# Exploring a minibinder for a ferritin-like diiron protein

The target is a bacterial ferritin-like diiron domain-containing protein: MHSVTLDHDTAAKRNDNMTRYTFDKQAVLAVLNRILEAELTGVVKYTHFSFMIFGLNRLPLVTWFREQANESLLHAHEVGEMITNIGESPSFALDSLKVGAESQDTMEILRASLAHEEHALSLYRELVDLVKDKSIMLEEFARKMIATEEMHCGEVDKMIRQPGL

The starting binder has 84 residues: MRRGGRPPTKEELEEMLAKAKEGVEILRKLVDSPAEEILLKTAEMNVKEAEENIDDPDADVYFNLQIALGLIAFFIIVKKKKKQ

The binder's second and third helices cover a largely hydrophobic target surface, including helical residues Leu36, Leu40, Val43 and Val44 and a loop carrying Pro90, Phe92 and Leu94. Arg66 and His77 add polar character.

All structures and outcomes here are computed, and no affinity is measured. Each variant is compared with the parent sequence, the best design so far.

## Phe74 to Tyr, Ile77 to Asn

Binder Phe74 nestles among target Leu36, Leu40, Ala76, His77 and Phe92, while Ile77 grazes His77. The variant is predicted to lose affinity. Tyr74 loses target Ala76, and Asn77 brushes target Glu81. A hydroxyl may suit this greasy pocket poorly, though neither replacement is isolated.

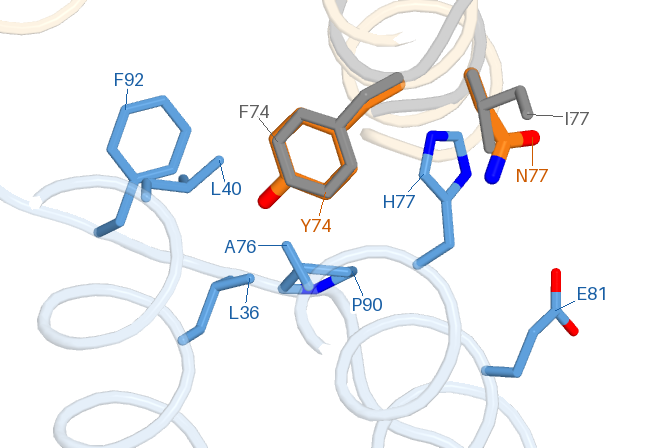
Phe74 to Tyr and Ile77 to Asn near target Leu40, His77 and Phe92, with old side chains gray, new ones orange and target residues blue. In every panel, a dashed line is a polar contact in that particular model; the text follows the consensus of the predictions, so the two can differ.

## Glu49 to Tyr, Phe74 to Gln

Binder Glu49 rests against target Phe51, and Phe74 fills its pocket. Predicted affinity decreases sharply, and no reliable pose emerges. Burying a polar amide among leucines is plausibly costly, but Tyr49 could contribute.

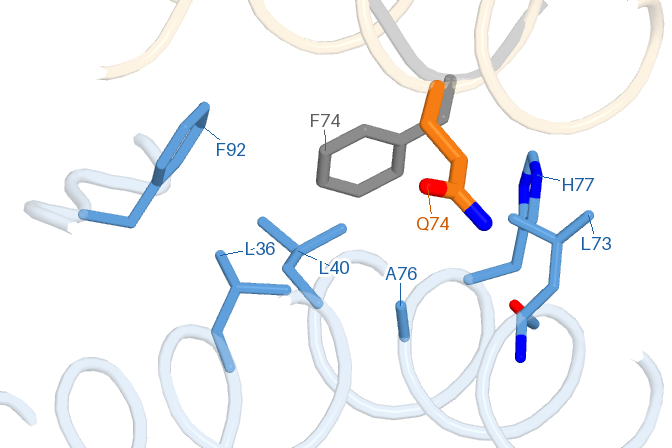
Phe74 to Gln, overlaid on the parent's pose, near target Leu36, Leu40 and Phe92.

## Ala35 to Val

Binder Ala35 lies against target Phe92, Ala93 and Leu94. This variant is expected to bind far less tightly than the parent sequence. Its placement becomes uncertain, suggesting that a branched side chain fits badly against the loop.

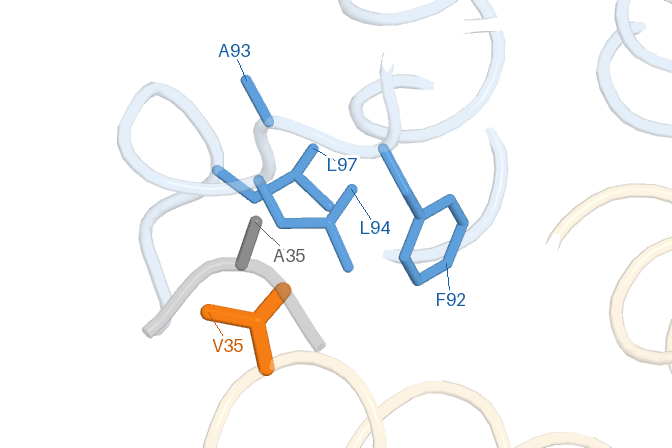
Ala35 to Val beside target Phe92, Ala93 and Leu94.

## Gln66 to Trp, Leu71 to Phe

Binder Gln66 skims target Asn70 and Leu73, while Leu71 contacts Val43 and Leu73. The variant is predicted to lose much of its affinity. No convincing complex forms, perhaps because one or both rings crowd the target helices.

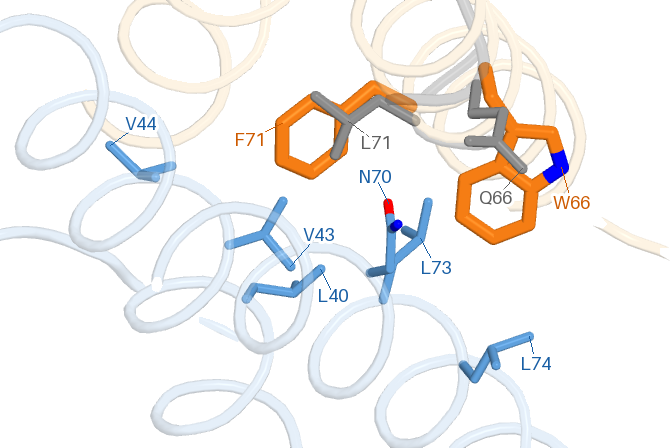
Gln66 to Trp and Leu71 to Phe near target Val43, Asn70 and Leu73.

## Thr42 to Asn

Binder Thr42 touches target Val44 and Thr47. Modelled affinity falls steeply with this replacement. Asn42 hydrogen-bonds to target Thr47, but the binder shifts and its Ala35 leaves the loop. The new bond apparently cannot make up for the lost packing.

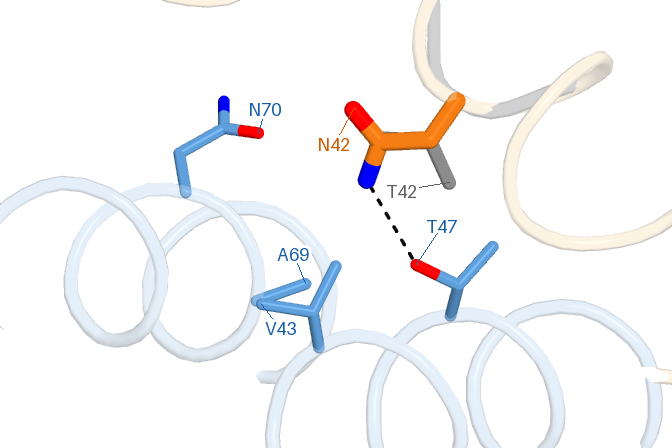
Thr42 to Asn near target Val43 and Thr47, with the old binder overlaid on the new pose.

## Ile38 to Trp, Phe74 to Tyr

Binder Ile38 meets target Val44, Leu94, Leu97 and Val99, and Phe74 occupies the pocket by Leu36 and Leu40. The prediction is much weaker binding than the parent's. There is no dependable pose, and enlarging both hydrophobic anchors may be too much.

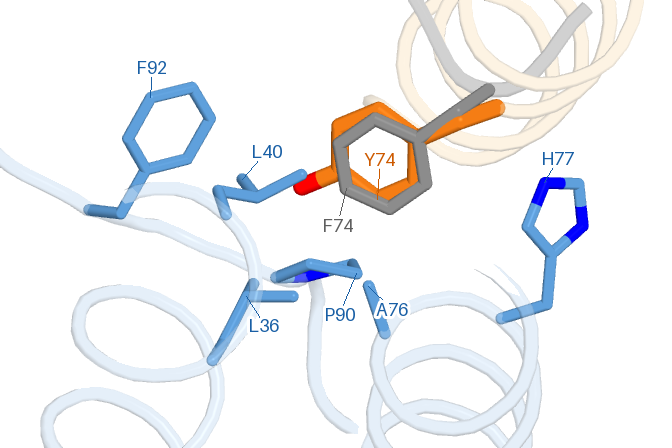
Phe74 to Tyr among target Leu36, Leu40, His77 and Phe92.

## Gln66 to Lys, Lys81 to Arg

Binder Gln66 lightly contacts target Asn70 and Leu73, and Lys81 leans on Thr84. The variant is predicted to keep roughly the parent's affinity. Lys66 remains peripheral and Arg81 finds no steady partner, so neither seems to add anything. The parent stays.

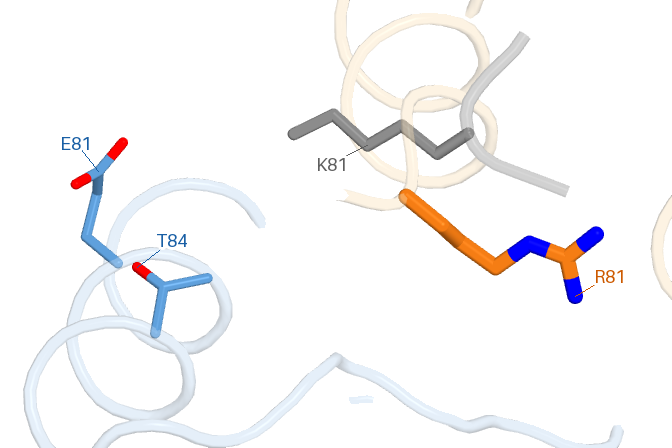
Lys81 to Arg near target Glu81 and Thr84.

## Glu49 to Asp

Binder Glu49 lies against target Phe51. Computed affinity is about maintained. The shorter Asp49 hardly reaches the ring, suggesting that this contact contributes little. Glu49 is retained.

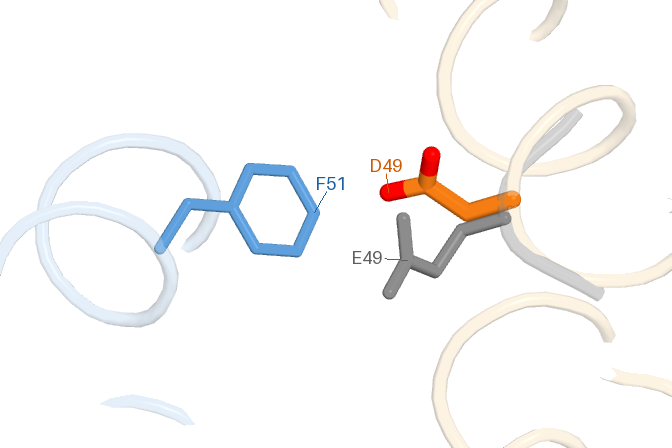
Glu49 to Asp beside target Phe51.

## Ala35 to Asp

Binder Ala35 sits against the target loop from Phe92 to Leu94. The variant is expected to bind less tightly. Asp35 hydrogen-bonds to the backbone of target Leu94 and Asp95, but loses Phe92 and approaches Asp95's negative charge. Those bonds may explain why it fares less badly than valine.

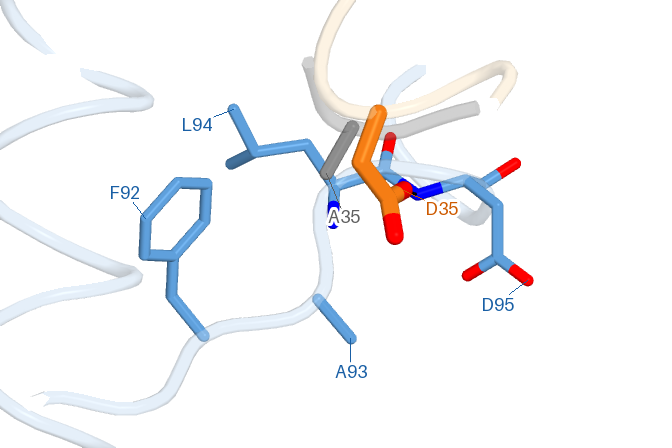
Ala35 to Asp beside target Phe92, Leu94 and Asp95.

## Val78 to Phe

Binder Val78 contacts only target Pro90. The variant is predicted to gain affinity. Phe78 keeps that contact and reaches target His77, Gly80, Glu81 and Thr84, probably covering surface that valine leaves open. It enters the parent sequence.

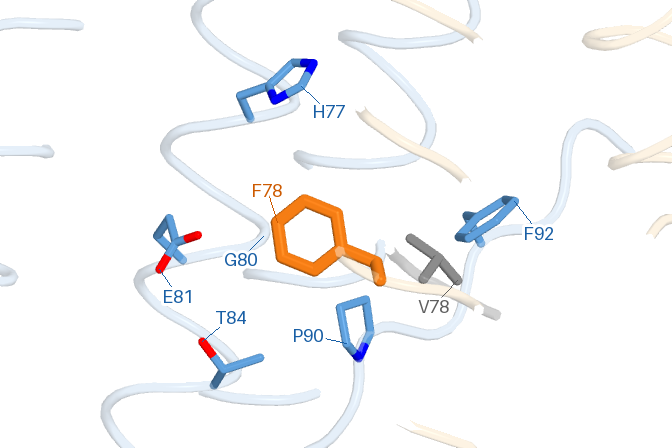
Val78 to Phe among target His77, Gly80, Glu81, Thr84 and Pro90.

## Ala73 to Glu, Lys81 to Trp

Binder Ala73 brushes target His77, and Lys81 touches Thr84. Predicted affinity increases, and both replacements carry forward. Trp81 spreads across target His77, Gly80, Glu81, Thr84 and Pro90, with a backbone hydrogen bond to Ser89, while binder Phe78 gains target Phe92. Glu73 stays marginal, making tryptophan the likelier contributor, though this variant cannot separate them.

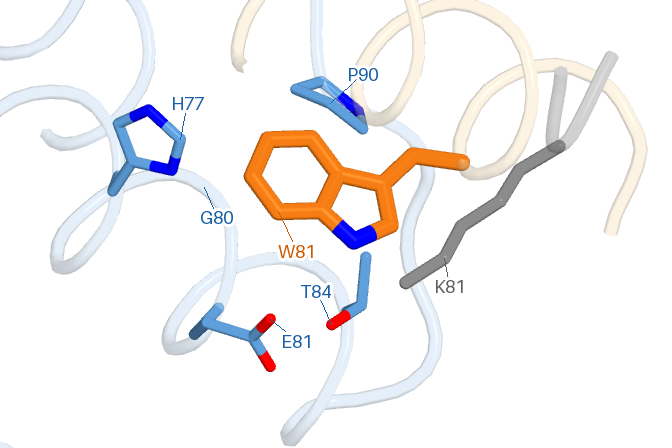
Lys81 to Trp against target His77, Gly80, Glu81, Thr84 and Pro90.

## Met45 to Leu

Binder Met45 rests on target Phe51. The variant is expected to bind about as well as the parent. Leu45 preserves the contact, so either hydrophobic side chain seems adequate. Met45 stays.

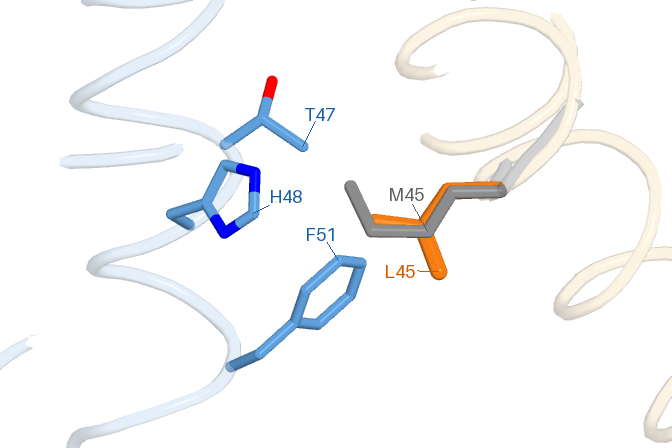
Met45 to Leu near target Thr47, His48 and Phe51.

## Leu71 to Lys, Phe74 to Met, Phe78 to Leu

Binder Leu71 touches target Val43, Phe74 sits by Leu36 and Leu40, and Phe78 covers Pro90, Ser91 and Phe92. A large loss of affinity is predicted. The binder finds no trustworthy pose. Removing two rings while putting a charge beside hydrophobic surface offers several possible causes.

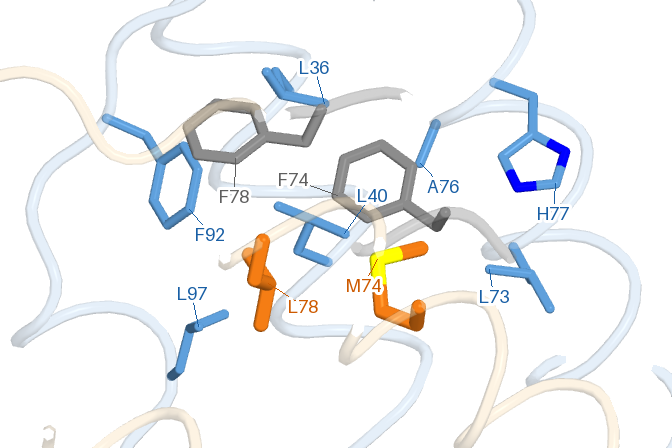
Phe74 to Met and Phe78 to Leu near target Leu36, Leu40 and Phe92.

## Phe63 to Ile, Glu73 to Ser, Ile77 to Asn

Binder Phe63 contacts target Arg66 and Ala69, while Glu73 and Ile77 graze His77. Modelled affinity rises, and all three replacements are kept. Ile63 meets target Arg66 and Asn70, and Arg66 switches its salt bridge from binder Asp60 to Glu49. Ser73 and Asn77 remain peripheral. The rearrangement may help, but no replacement earns sole credit.

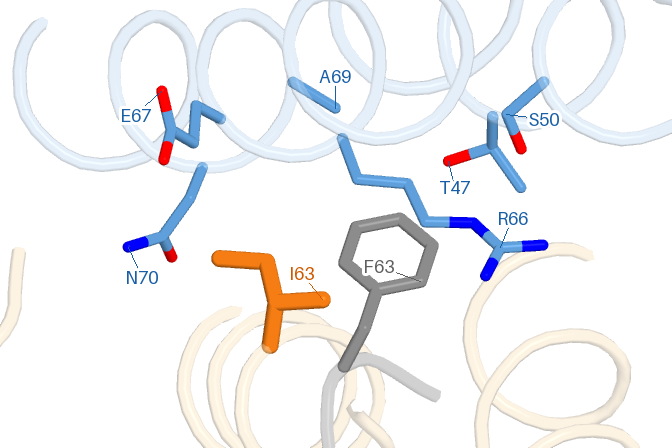
Phe63 to Ile near target Arg66, Ala69 and Asn70.

## Ile67 to Val, Leu71 to Ala

Binder Ile67 lies against target Arg66 and Asn70, and Leu71 against Val43 and Leu73. The variant is expected to bind more weakly. Val67 trades target Arg66 for Ala69, while Ala71 loses Val43 and scarcely reaches Leu73. Together they probably leave the interface underfilled.

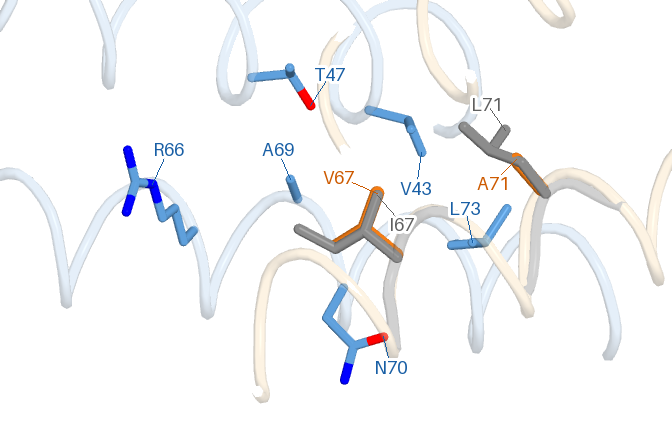
Ile67 to Val and Leu71 to Ala near target Val43, Asn70 and Leu73.

## Ile38 to Trp, Met45 to Ile, Trp81 to His

Binder Ile38 contacts target Val44 and Leu94, Met45 touches His48 and Phe51, and Trp81 spans the patch from His77 to Pro90. The variant is predicted to lose affinity. Trp38 exchanges target Leu94 for Leu97 and Val99, Ile45 loses His48, and His81 keeps only the backbone bond to Ser89. Reduced packing is a plausible cause, with the blame unresolved.

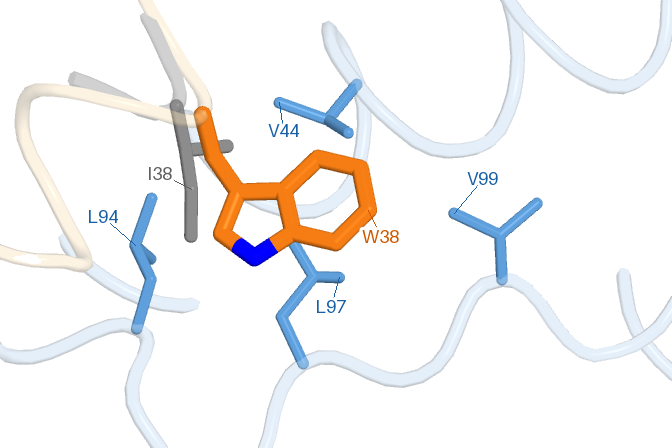
Ile38 to Trp among target Val44, Leu94, Leu97 and Val99.

## Trp81 to Gln

Binder Trp81 covers target His77, Gly80, Glu81, Thr84 and Pro90. Computed affinity decreases. Gln81 retains only Pro90, and the hydrogen bonds from binder positions 81 and 82 to the target loop disappear. This lone replacement supports the value of tryptophan's broad ring.

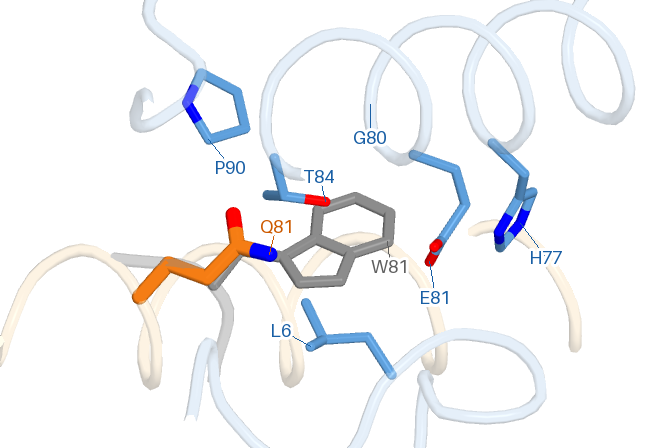
Trp81 to Gln near target His77, Thr84 and Pro90.

## Asn64 to Pro

Binder Asn64 touches target Arg66. The variant is expected to bind about as well as the parent, which is retained. Pro64 keeps the contact, and its place near the helix's beginning may explain why proline is tolerated.

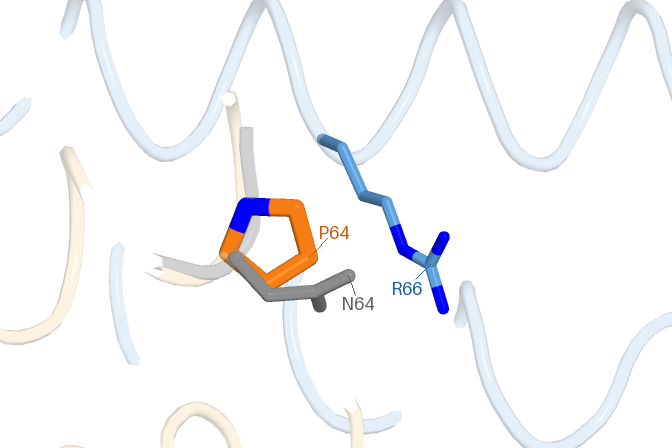
Asn64 to Pro beside target Arg66.

## What this target wants

The best design carries Phe63 to Ile, Ala73 to Ser, Ile77 to Asn, Val78 to Phe and Lys81 to Trp. It has a confidently modelled interface and is predicted to bind far better than the start.

Its sequence is: MRRGGRPPTKEELEEMLAKAKEGVEILRKLVDSPAEEILLKTAEMNVKEAEENIDDPDADVYINLQIALGLISFFINFKKWKKQ

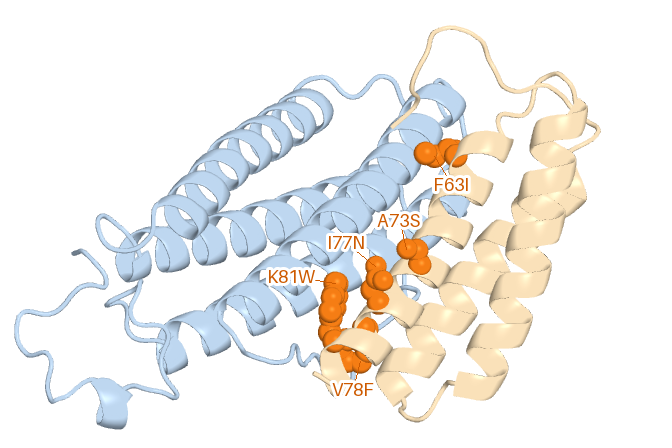
The final complex, with the target pale blue, the binder pale orange and side chains changed from the start as orange spheres.

The predictions favor large aromatics along the binder's third helix: Phe74 in the pocket by target Leu36 and Leu40, Phe78 against Pro90 and Phe92, and Trp81 over Gly80 and Thr84. Medium-sized hydrophobic residues at binder positions 38, 39, 67 and 71 complete the core, although the evidence for them comes from contacts and combined replacements.

On the binder's second helix, the models prefer small Ala35 against the target loop and Thr42 against Val44 and Thr47. Position 45 accepts methionine or leucine, and Ile63 and Glu49 sit beside target Arg66 in the best design.

The predictions argue against branching or negative charge at binder position 35, shrinking the aromatic anchors, and trading hydrophobic packing for polar groups, even ones that form new hydrogen bonds.